# Supplementary Note: Mutations at an Fv Interface with a DUF3088 Domain-Containing Protein

## The target site and the starting Fv

The most distinctive residue of this site is an arginine: a positive charge on a helix otherwise lined largely with alanines and tyrosines. Around it lie a loop rich in glycine, alanine and proline, the chain's amino-terminal residues, and a strand edge carrying a glutamate. The target is a DUF3088 domain-containing protein from Pseudomonadota, and the binder is an antibody Fv with a heavy chain (HC) and a light chain (LC). Every effect on binding reported here rests on a computed interface score, not a bench measurement, and the structures are modelled too.

Target sequence: MSLSRDTLFIIKAPFEDRALEGTWFCTSCATMEGALLANPHWANRIDVRRSEFPRPRREIINLIGEGNQSMPVLVLAGGATPPADAKEFEGRYFLDEPKPITRYLAATYGGAGPHP

Starting Fv, HC then LC: VH: DVQLQESGPSLVKPSQTLSLTCSVTGDSQRSRFWSWIRKFPGNRLEYMGYVYVGELFVYNPSLKSRISITRDTSKNQYYLDLNSVTTEDTATYYCANNNLDYWGQGTLVTVSA VL: DIVLTQSPATLSVTPGNSVSLSCRASQSILDSLHWYQQKSHESPRLLIKAASDLQSGIPSRFSGSGSGTDFTLSINSVETEDFGMYFCQQSKTKHPTFGGGTKLEIK

Modelled complex:
Amino acid sequence: MSLSRDTLFIIKAPFEDRALEGTWFCTSCATMEGALLANPHWANRIDVRRSEFPRPRREIINLIGEGNQSMPVLVLAGGATPPADAKEFEGRYFLDEPKPITRYLAATYGGAGPHP
Amino acid sequence: DVQLQESGPSLVKPSQTLSLTCSVTGDSQRSRFWSWIRKFPGNRLEYMGYVYVGELFVYNPSLKSRISITRDTSKNQYYLDLNSVTTEDTATYYCANNNLDYWGQGTLVTVSA
Amino acid sequence: DIVLTQSPATLSVTPGNSVSLSCRASQSILDSLHWYQQKSHESPRLLIKAASDLQSGIPSRFSGSGSGTDFTLSINSVETEDFGMYFCQQSKTKHPTFGGGTKLEIK
């Protein structure tokens, strides 16, 4: 089923990791939170989903497959024009690194892009 | 609001380079990128490509060997150069945004001896 | 590349009547099909996104349907400002392609 909006998955912070004692945040996801803060109008145009750290990450698996569970990840809406650097799983396009994600969002919705 | 305007020569001789400019206004953050599309006589539309973070993306291999798209960020202008043109390159040339929902007015380029 | 075949090439209609324009894809493009109107001496104008999503500012007499390989643009009660060219475009692949167009003309 096609997504109606571009959907950004971010690991909810803070989180615990049973394999490593302590309280943590994901540095790449923090970059996305900073980008959203800099571009508050993005939250009105895309679906932002903050997910728990542990695997399996079922929402992501259902969209782009078991091999593509990393966060942050932007899954493009149905009918979006995929950029050249987008990855694909069964007809869905996604971007799984902060710079590609923020470049796409700025190009599509306007706003500040990632500094080179 | 963002506005796009194509400009350049209306007549180019075969074997020369066709050079066009897309001027962008109303995009002060300059975070967007713009595509080039052309419409041939007979209404066939062809997506040409775009430049993104200094890299050219063109999916038609025969066009890729002849095309250069560059940007002057200080002027917010995007340049299309198409080398070694033939009469088959006669078309109206447009620039547009990445989702192809904002198009410039278009500029007709005729390739003729 | 995905080939989009539009039919008919030309469609003559009296204002007030309804029409349907066809776009057929050479392989499944799911719902990644978009419809544009282009009037004489104007740039293309997006009407319908993702097969059926009517864009803001477009009259409700326009509608889109279909998925997979067969898509339809419908115009209920054609008005005089509707005459012009209509194109479909796919975004299923990274190389966008367009249909050959349908000319909607009076009478």

Residues are numbered sequentially along each chain, not by an antibody scheme. The arginine is target Arg103. In the starting model, HC Tyr52 and HC Val53 pack on it, LC Lys92 forms a salt bridge with target Glu88, and LC Lys94 reaches the loop from Pro82 to Ala86. Each trial below is compared with the running best, which at first is this starting Fv.

## The arginine helix and the proline loop

Trial 1 makes the mutation HC F33V. Phe33, in CDR-H1, packs on target Ala107, on the same helix as Arg103. The mutation is disfavored by the calculation, and the running best stays as it is. Val33 still packs on Ala107 and pairs with it backbone to backbone, while HC Tyr52 gives up its packing on Arg103. A likely reason is that valine, smaller and not aromatic, buries less surface against the helix.

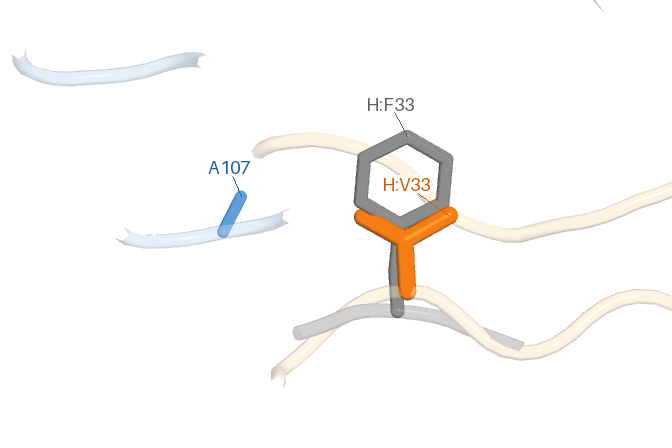
HC F33V beside target Ala107, with the old side chain in gray, the new one in orange and the target residue in blue. Each close-up shows one of several predicted models, with close polar atoms joined by dashes; the text follows the consensus of the predictions, so the two can differ.

Trial 2 makes the mutation LC K94I. Lys94, in CDR-L3, packs on target Pro82, Ala84 and Ala86, and its side chain hydrogen-bonds to the backbones of Ala84 and Ala86. The change is strongly disfavored by the calculation and is not kept. Ile94 packs only on Pro82, although its own backbone now hydrogen-bonds to Tyr93. The probable cause is polarity: isoleucine's side chain cannot hydrogen-bond to the exposed backbone of this loop.

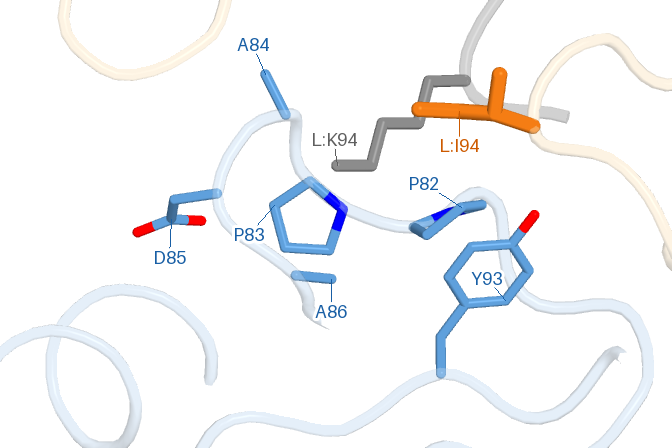
LC K94I at the target loop and strand, with Pro82, Ala84, Ala86 and Tyr93 among the residues drawn.

## The amino-terminal residues and the CDR-H2 edge

Trial 3 combines HC Y59F/LC S32Y. Neither HC Tyr59, in CDR-H2, nor LC Ser32, in CDR-L1, has a steady target contact. The calculation neither favors nor disfavors the pair, so the running best is unchanged. HC Phe59 still touches nothing steadily, whereas LC Tyr32 packs on target Ser2, Gly78, Gly91 and Arg92. Elsewhere, HC Ser31 loses its packing on Ala106, which may offset some of the gain.

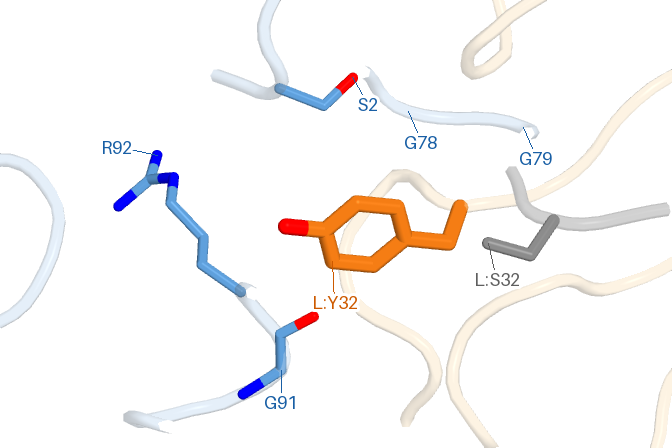
LC S32Y near target Ser2, Gly78, Gly91 and Arg92.

Trial 4 combines HC V53E/LC A50I. HC Val53, in CDR-H2, packs on target Arg103, while LC Ala50, in CDR-L2, makes only marginal contact with Gly78 and Gly79. The pair is favored by the calculation and becomes the running best. HC Glu53 still packs on Arg103, now with a negative charge near a positive one, and LC Ile50 packs on Ser2 and Gly78 with a larger nonpolar side chain. Either change could plausibly help, but the trial does not separate them.

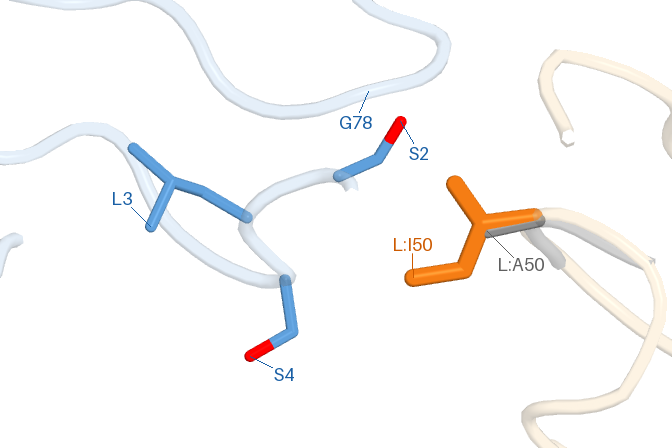
LC A50I beside target Ser2, Leu3, Ser4 and Gly78.

Trial 5 makes the mutation HC R32W. In the running best, Arg32 of CDR-H1 packs on target Ala106 and Ala107, pairs with Ala107 backbone to backbone, and hydrogen-bonds through its side chain to the backbones of Ala106 and Gly111. The calculation is indifferent to the replacement, which is not carried forward. Trp32 keeps the backbone pairing and the packing on Ala107 but loses the side-chain hydrogen bonds. Meanwhile, HC Glu53 forms a salt bridge with Arg103, a gain that may balance the loss.

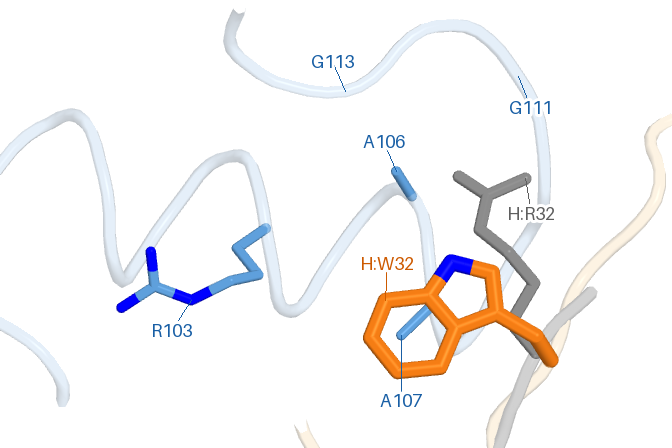
HC R32W near target Arg103, Ala106, Ala107 and Gly111.

## The glycine loop and the center of the contact

Trial 6 combines LC D53G/LC S91L. Asp53, in CDR-L2, lies at the margin of target Ser4. Ser91, in CDR-L3, packs on Gly79 and hydrogen-bonds to its backbone. The pair is strongly disfavored by the calculation, and the running best stands. Gly53 has no steady contact, and Leu91 retains only the packing on Gly79. Losing a polar side chain at position 91 may contribute, though the shares of the two mutations remain unknown.

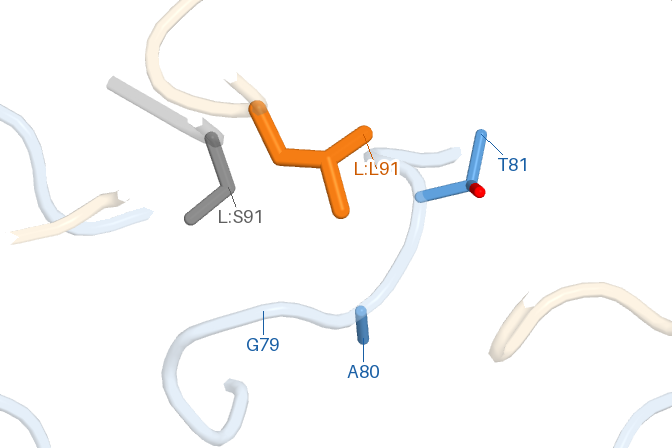
LC S91L at target Gly79, Ala80 and Thr81.

Trial 7 combines HC F33V/LC S91E. In the running best, HC Phe33 packs on target Thr81, Tyr104 and Ala107 and pairs with Ala107 through its backbone, while LC Ser91 holds the Gly79 contacts just described. This pair, too, is strongly disfavored by the calculation and is dropped. The model does not settle on a trustworthy arrangement, so no new contacts can be read and no contact-based reason can be given.

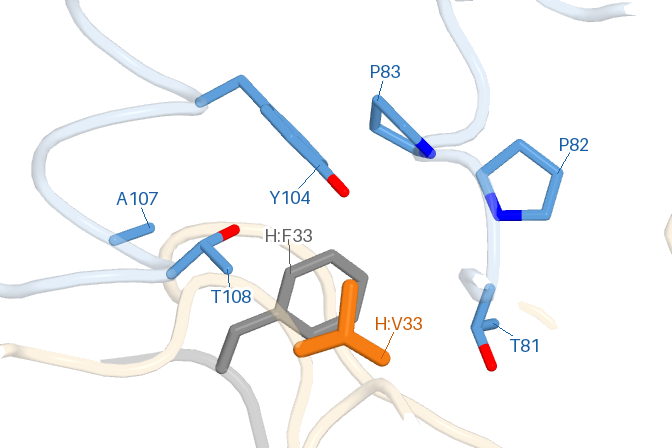
HC F33V, laid onto the earlier pose, near target Thr81, Tyr104 and Ala107.

Trial 8 combines HC N98R/LC S91D. HC Asn98, in CDR-H3, pairs with target Thr81 backbone to backbone, and its side chain hydrogen-bonds to Tyr104; LC Ser91 sits against Gly79 as before. The calculation strongly disfavors the combination, leaving the running best in place. Arg98 hydrogen-bonds to Tyr104 and to the backbone of Thr81, and packs on Ala80, Tyr104 and Thr108, but the backbone pairing is gone. Asp91 hydrogen-bonds to the backbones of Gly79 and Ala80. So many surviving contacts do not explain so large a penalty.

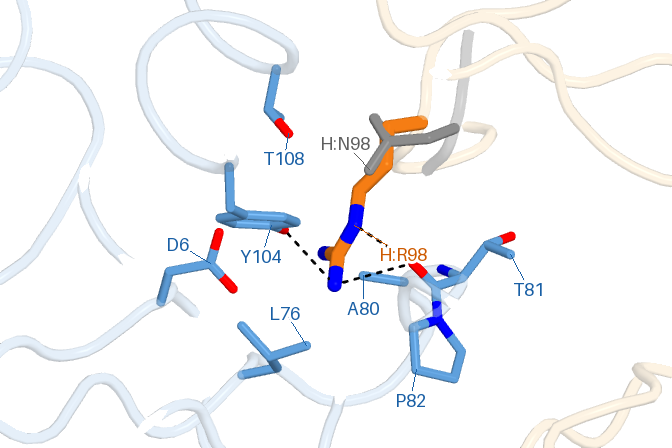
HC N98R among target Ala80, Thr81, Tyr104 and Thr108.

Trial 9 makes the mutation HC Y52K. Tyr52, in CDR-H2, packs on target Pro83, Arg103, Tyr104 and Ala107, and its side chain hydrogen-bonds to the backbone of Tyr104. The result is level with the running best, neither favored nor disfavored by the calculation, and the tyrosine stays. Lys52 packs on Pro83 and Ala107 only, with its positive charge close to that of Arg103. Those changes look unhelpful, and the contacts do not show what compensates for them.

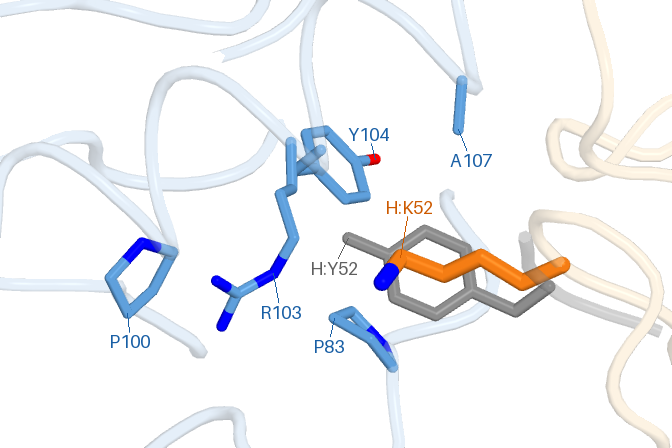
HC Y52K near target Pro83, Arg103, Tyr104 and Ala107.

Trial 10 combines HC Y52W/LC S91N. HC Tyr52 makes the contacts given in trial 9, and LC Ser91 still packs on and hydrogen-bonds to target Gly79. The pair is disfavored by the calculation and goes no further. Trp52 packs on the same four residues but lacks the hydrogen bond to Tyr104, while Asn91 hydrogen-bonds to the backbones of Gly79 and Ala80. The missing bond is not a sufficient explanation, since Lys52 lacks it too and comes out level.

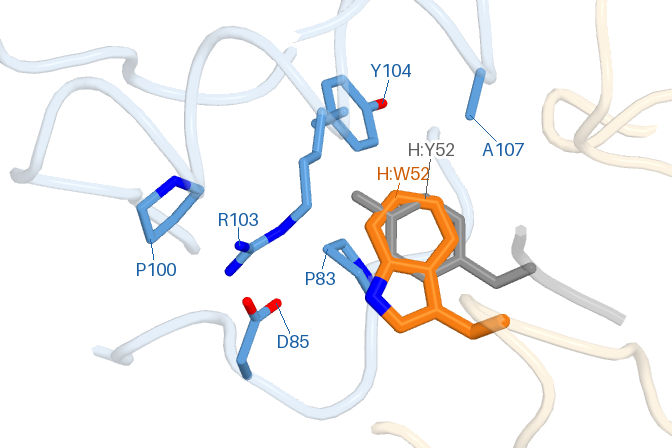
HC Y52W against target Pro83, Arg103, Tyr104 and Ala107.

## The glutamate strand and its flanking loops

Trial 11 makes the mutation LC L30F. Leu30, in CDR-L1, only grazes target Glu90. The change is favored by the calculation, and the design carrying it becomes the running best. Phe30 packs on Glu90; nearby, LC Ser32 gains a hydrogen bond to the backbone of Gly91, and LC Lys92 forms a salt bridge with Glu88. The larger aromatic side chain probably covers more of this edge.

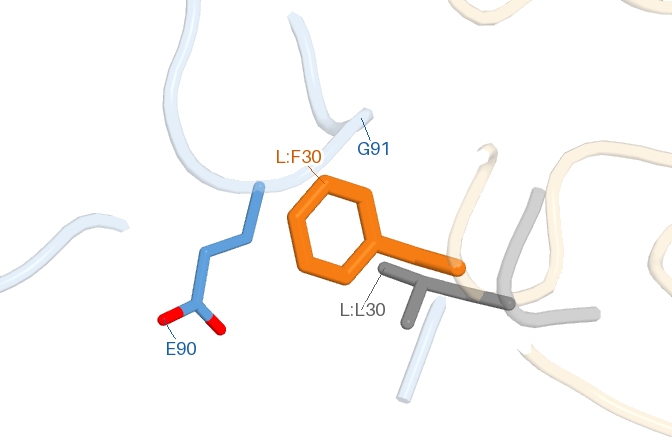
LC L30F beside target Glu90 and Gly91.

Trial 12 combines HC Y50N/HC N98Y. Tyr50, in CDR-H2, packs on target Thr81 and hydrogen-bonds to the backbones of Pro82 and Ala84. Asn98 keeps its backbone pairing with Thr81 and its hydrogen bond to Tyr104. The pair is disfavored by the calculation, so both original residues remain. Asn50 scarcely reaches Thr81. Tyr98 preserves the backbone pairing, packs on Ala80 and Thr108, and hydrogen-bonds to Tyr109 instead of Tyr104. The shorter side chain at position 50 may leave the loop less well covered, but the trial cannot assign the loss.

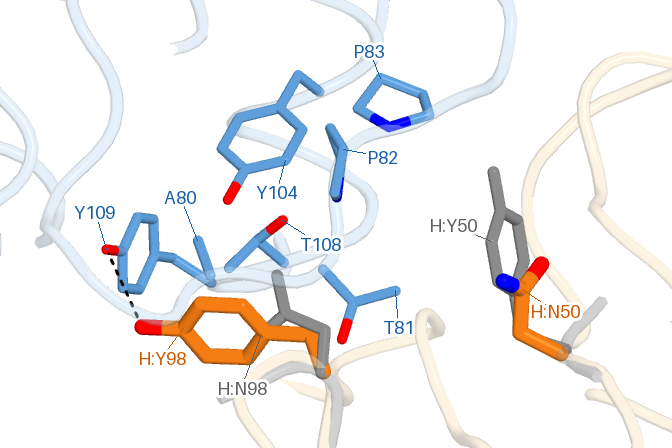
HC Y50N and HC N98Y around target Thr81, Pro82, Tyr104 and Tyr109.

Trial 13 combines LC T93S/LC K94R. Thr93 is marginal to target Tyr93. Lys94 packs on Pro82, Ala84 and Tyr93, its side chain hydrogen-bonds to the backbones of Ala84 and Ala86, and its own backbone hydrogen-bonds to Tyr93. The pair is favored by the calculation and becomes the running best. Ser93 remains marginal. Arg94 hydrogen-bonds through its side chain to the backbones of Pro83 and Ala86, and keeps both its backbone bond to Tyr93 and its packing there. Arginine plausibly suits this polar backbone, although the trial does not isolate it.

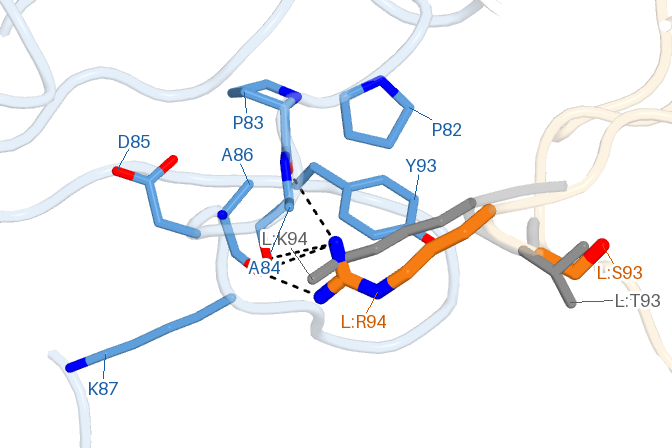
LC T93S and LC K94R near target Pro83, Ala84, Ala86 and Tyr93.

## The helix face and the Ser2 corner

Trial 14 makes the mutation HC F33Y. Phe33 packs on target Thr81, Tyr104 and Ala107 and pairs with Ala107 backbone to backbone. The calculation treats the two residues as equivalent, and phenylalanine stays. Tyr33 retains every one of those contacts and adds side-chain hydrogen bonds to the backbones of Thr81 and Pro82. One possible reason for the lack of gain is that burying the polar hydroxyl costs about as much as its new bonds return.

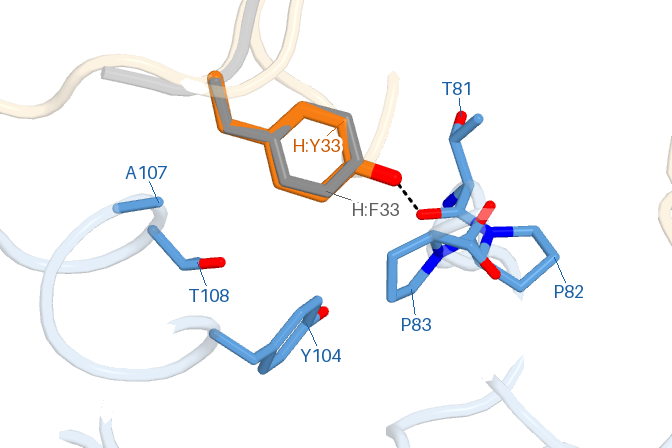
HC F33Y near target Thr81, Pro82, Tyr104 and Ala107.

Trial 15 combines HC N99I/LC D31E. HC Asn99, in CDR-H3, skirts target Gly79, Ala80 and Tyr109. LC Asp31, in CDR-L1, packs on Ser2 and hydrogen-bonds to both its side chain and its backbone. The pair is strongly disfavored by the calculation and is rejected. Ile99 remains peripheral, and Glu31 loses the hydrogen bonds to Ser2. That loss is a likely contributor, but it cannot be separated from the effect of a nonpolar residue at HC 99.

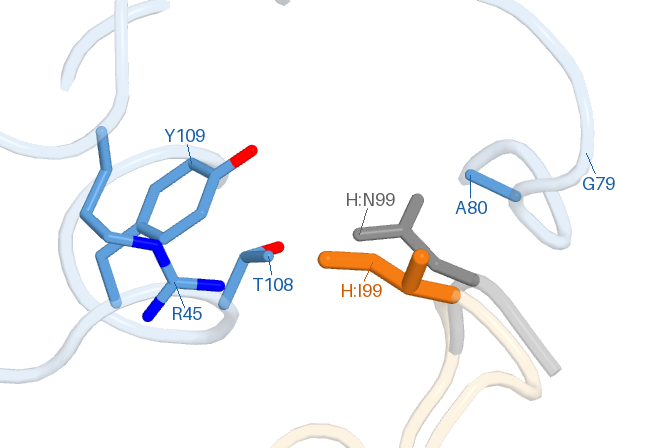
HC N99I near target Gly79, Ala80, Thr108 and Tyr109.

## The overall best design

The overall best is the design from trial 13, which carries HC V53E and LC A50I, L30F, T93S and K94R. The calculation strongly favors it over the starting Fv.

Final Fv, HC then LC: VH: DVQLQESGPSLVKPSQTLSLTCSVTGDSQRSRFWSWIRKFPGNRLEYMGYVYEGELFVYNPSLKSRISITRDTSKNQYYLDLNSVTTEDTATYYCANNNLDYWGQGTLVTVSA VL: DIVLTQSPATLSVTPGNSVSLSCRASQSIFDSLHWYQQKSHESPRLLIKIASDLQSGIPSRFSGSGSGTDFTLSINSVETEDFGMYFCQQSKSRHPTFGGGTKLEIK

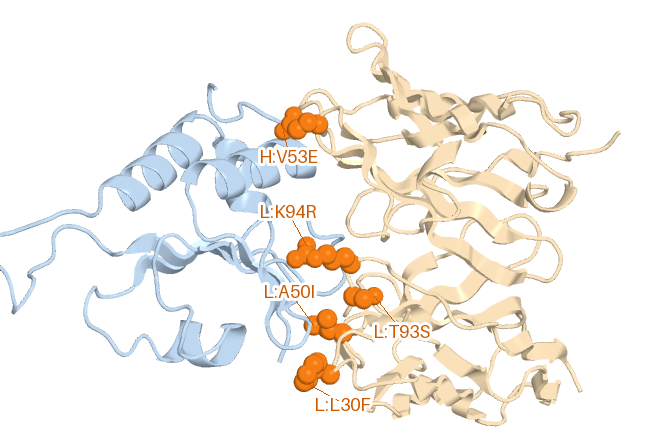
The whole final complex, with the target in pale blue, the binder in pale orange and the side chains that differ from the start as orange spheres.

## What this target wants from a binder

The predictions favor an aromatic side chain at HC 33, against Thr81, Tyr104 and Ala107: phenylalanine and tyrosine are equivalent, while valine alone is worse. They also favor a long, polar, positively charged side chain at LC 94, where the target offers the backbone from Pro83 to Ala86. Isoleucine fails there, and arginine appears in a favored pair. At LC 30, phenylalanine over Glu90 is the one gain credited to a single mutation.

Other lessons are less certain. Glutamate at HC 53, facing Arg103, and isoleucine at LC 50, near Ser2 and Gly78, are favored together. Serine at LC 91 is the prudent choice beside Gly79, since leucine, glutamate, aspartate and asparagine all appear in disfavored pairs, though never alone. Aspartate at LC 31, tyrosine at HC 50, and asparagine at HC 98 and HC 99 are likewise best kept, on the same paired evidence.

HC 32 and HC 52 offer more freedom: tryptophan at the first and lysine at the second are level with the originals. What the predictions most clearly advise against is shrinking the aromatic residue at HC 33 or removing the polar reach of LC 94. They also caution that added contacts, as with arginine at HC 98, do not guarantee a better predicted interface.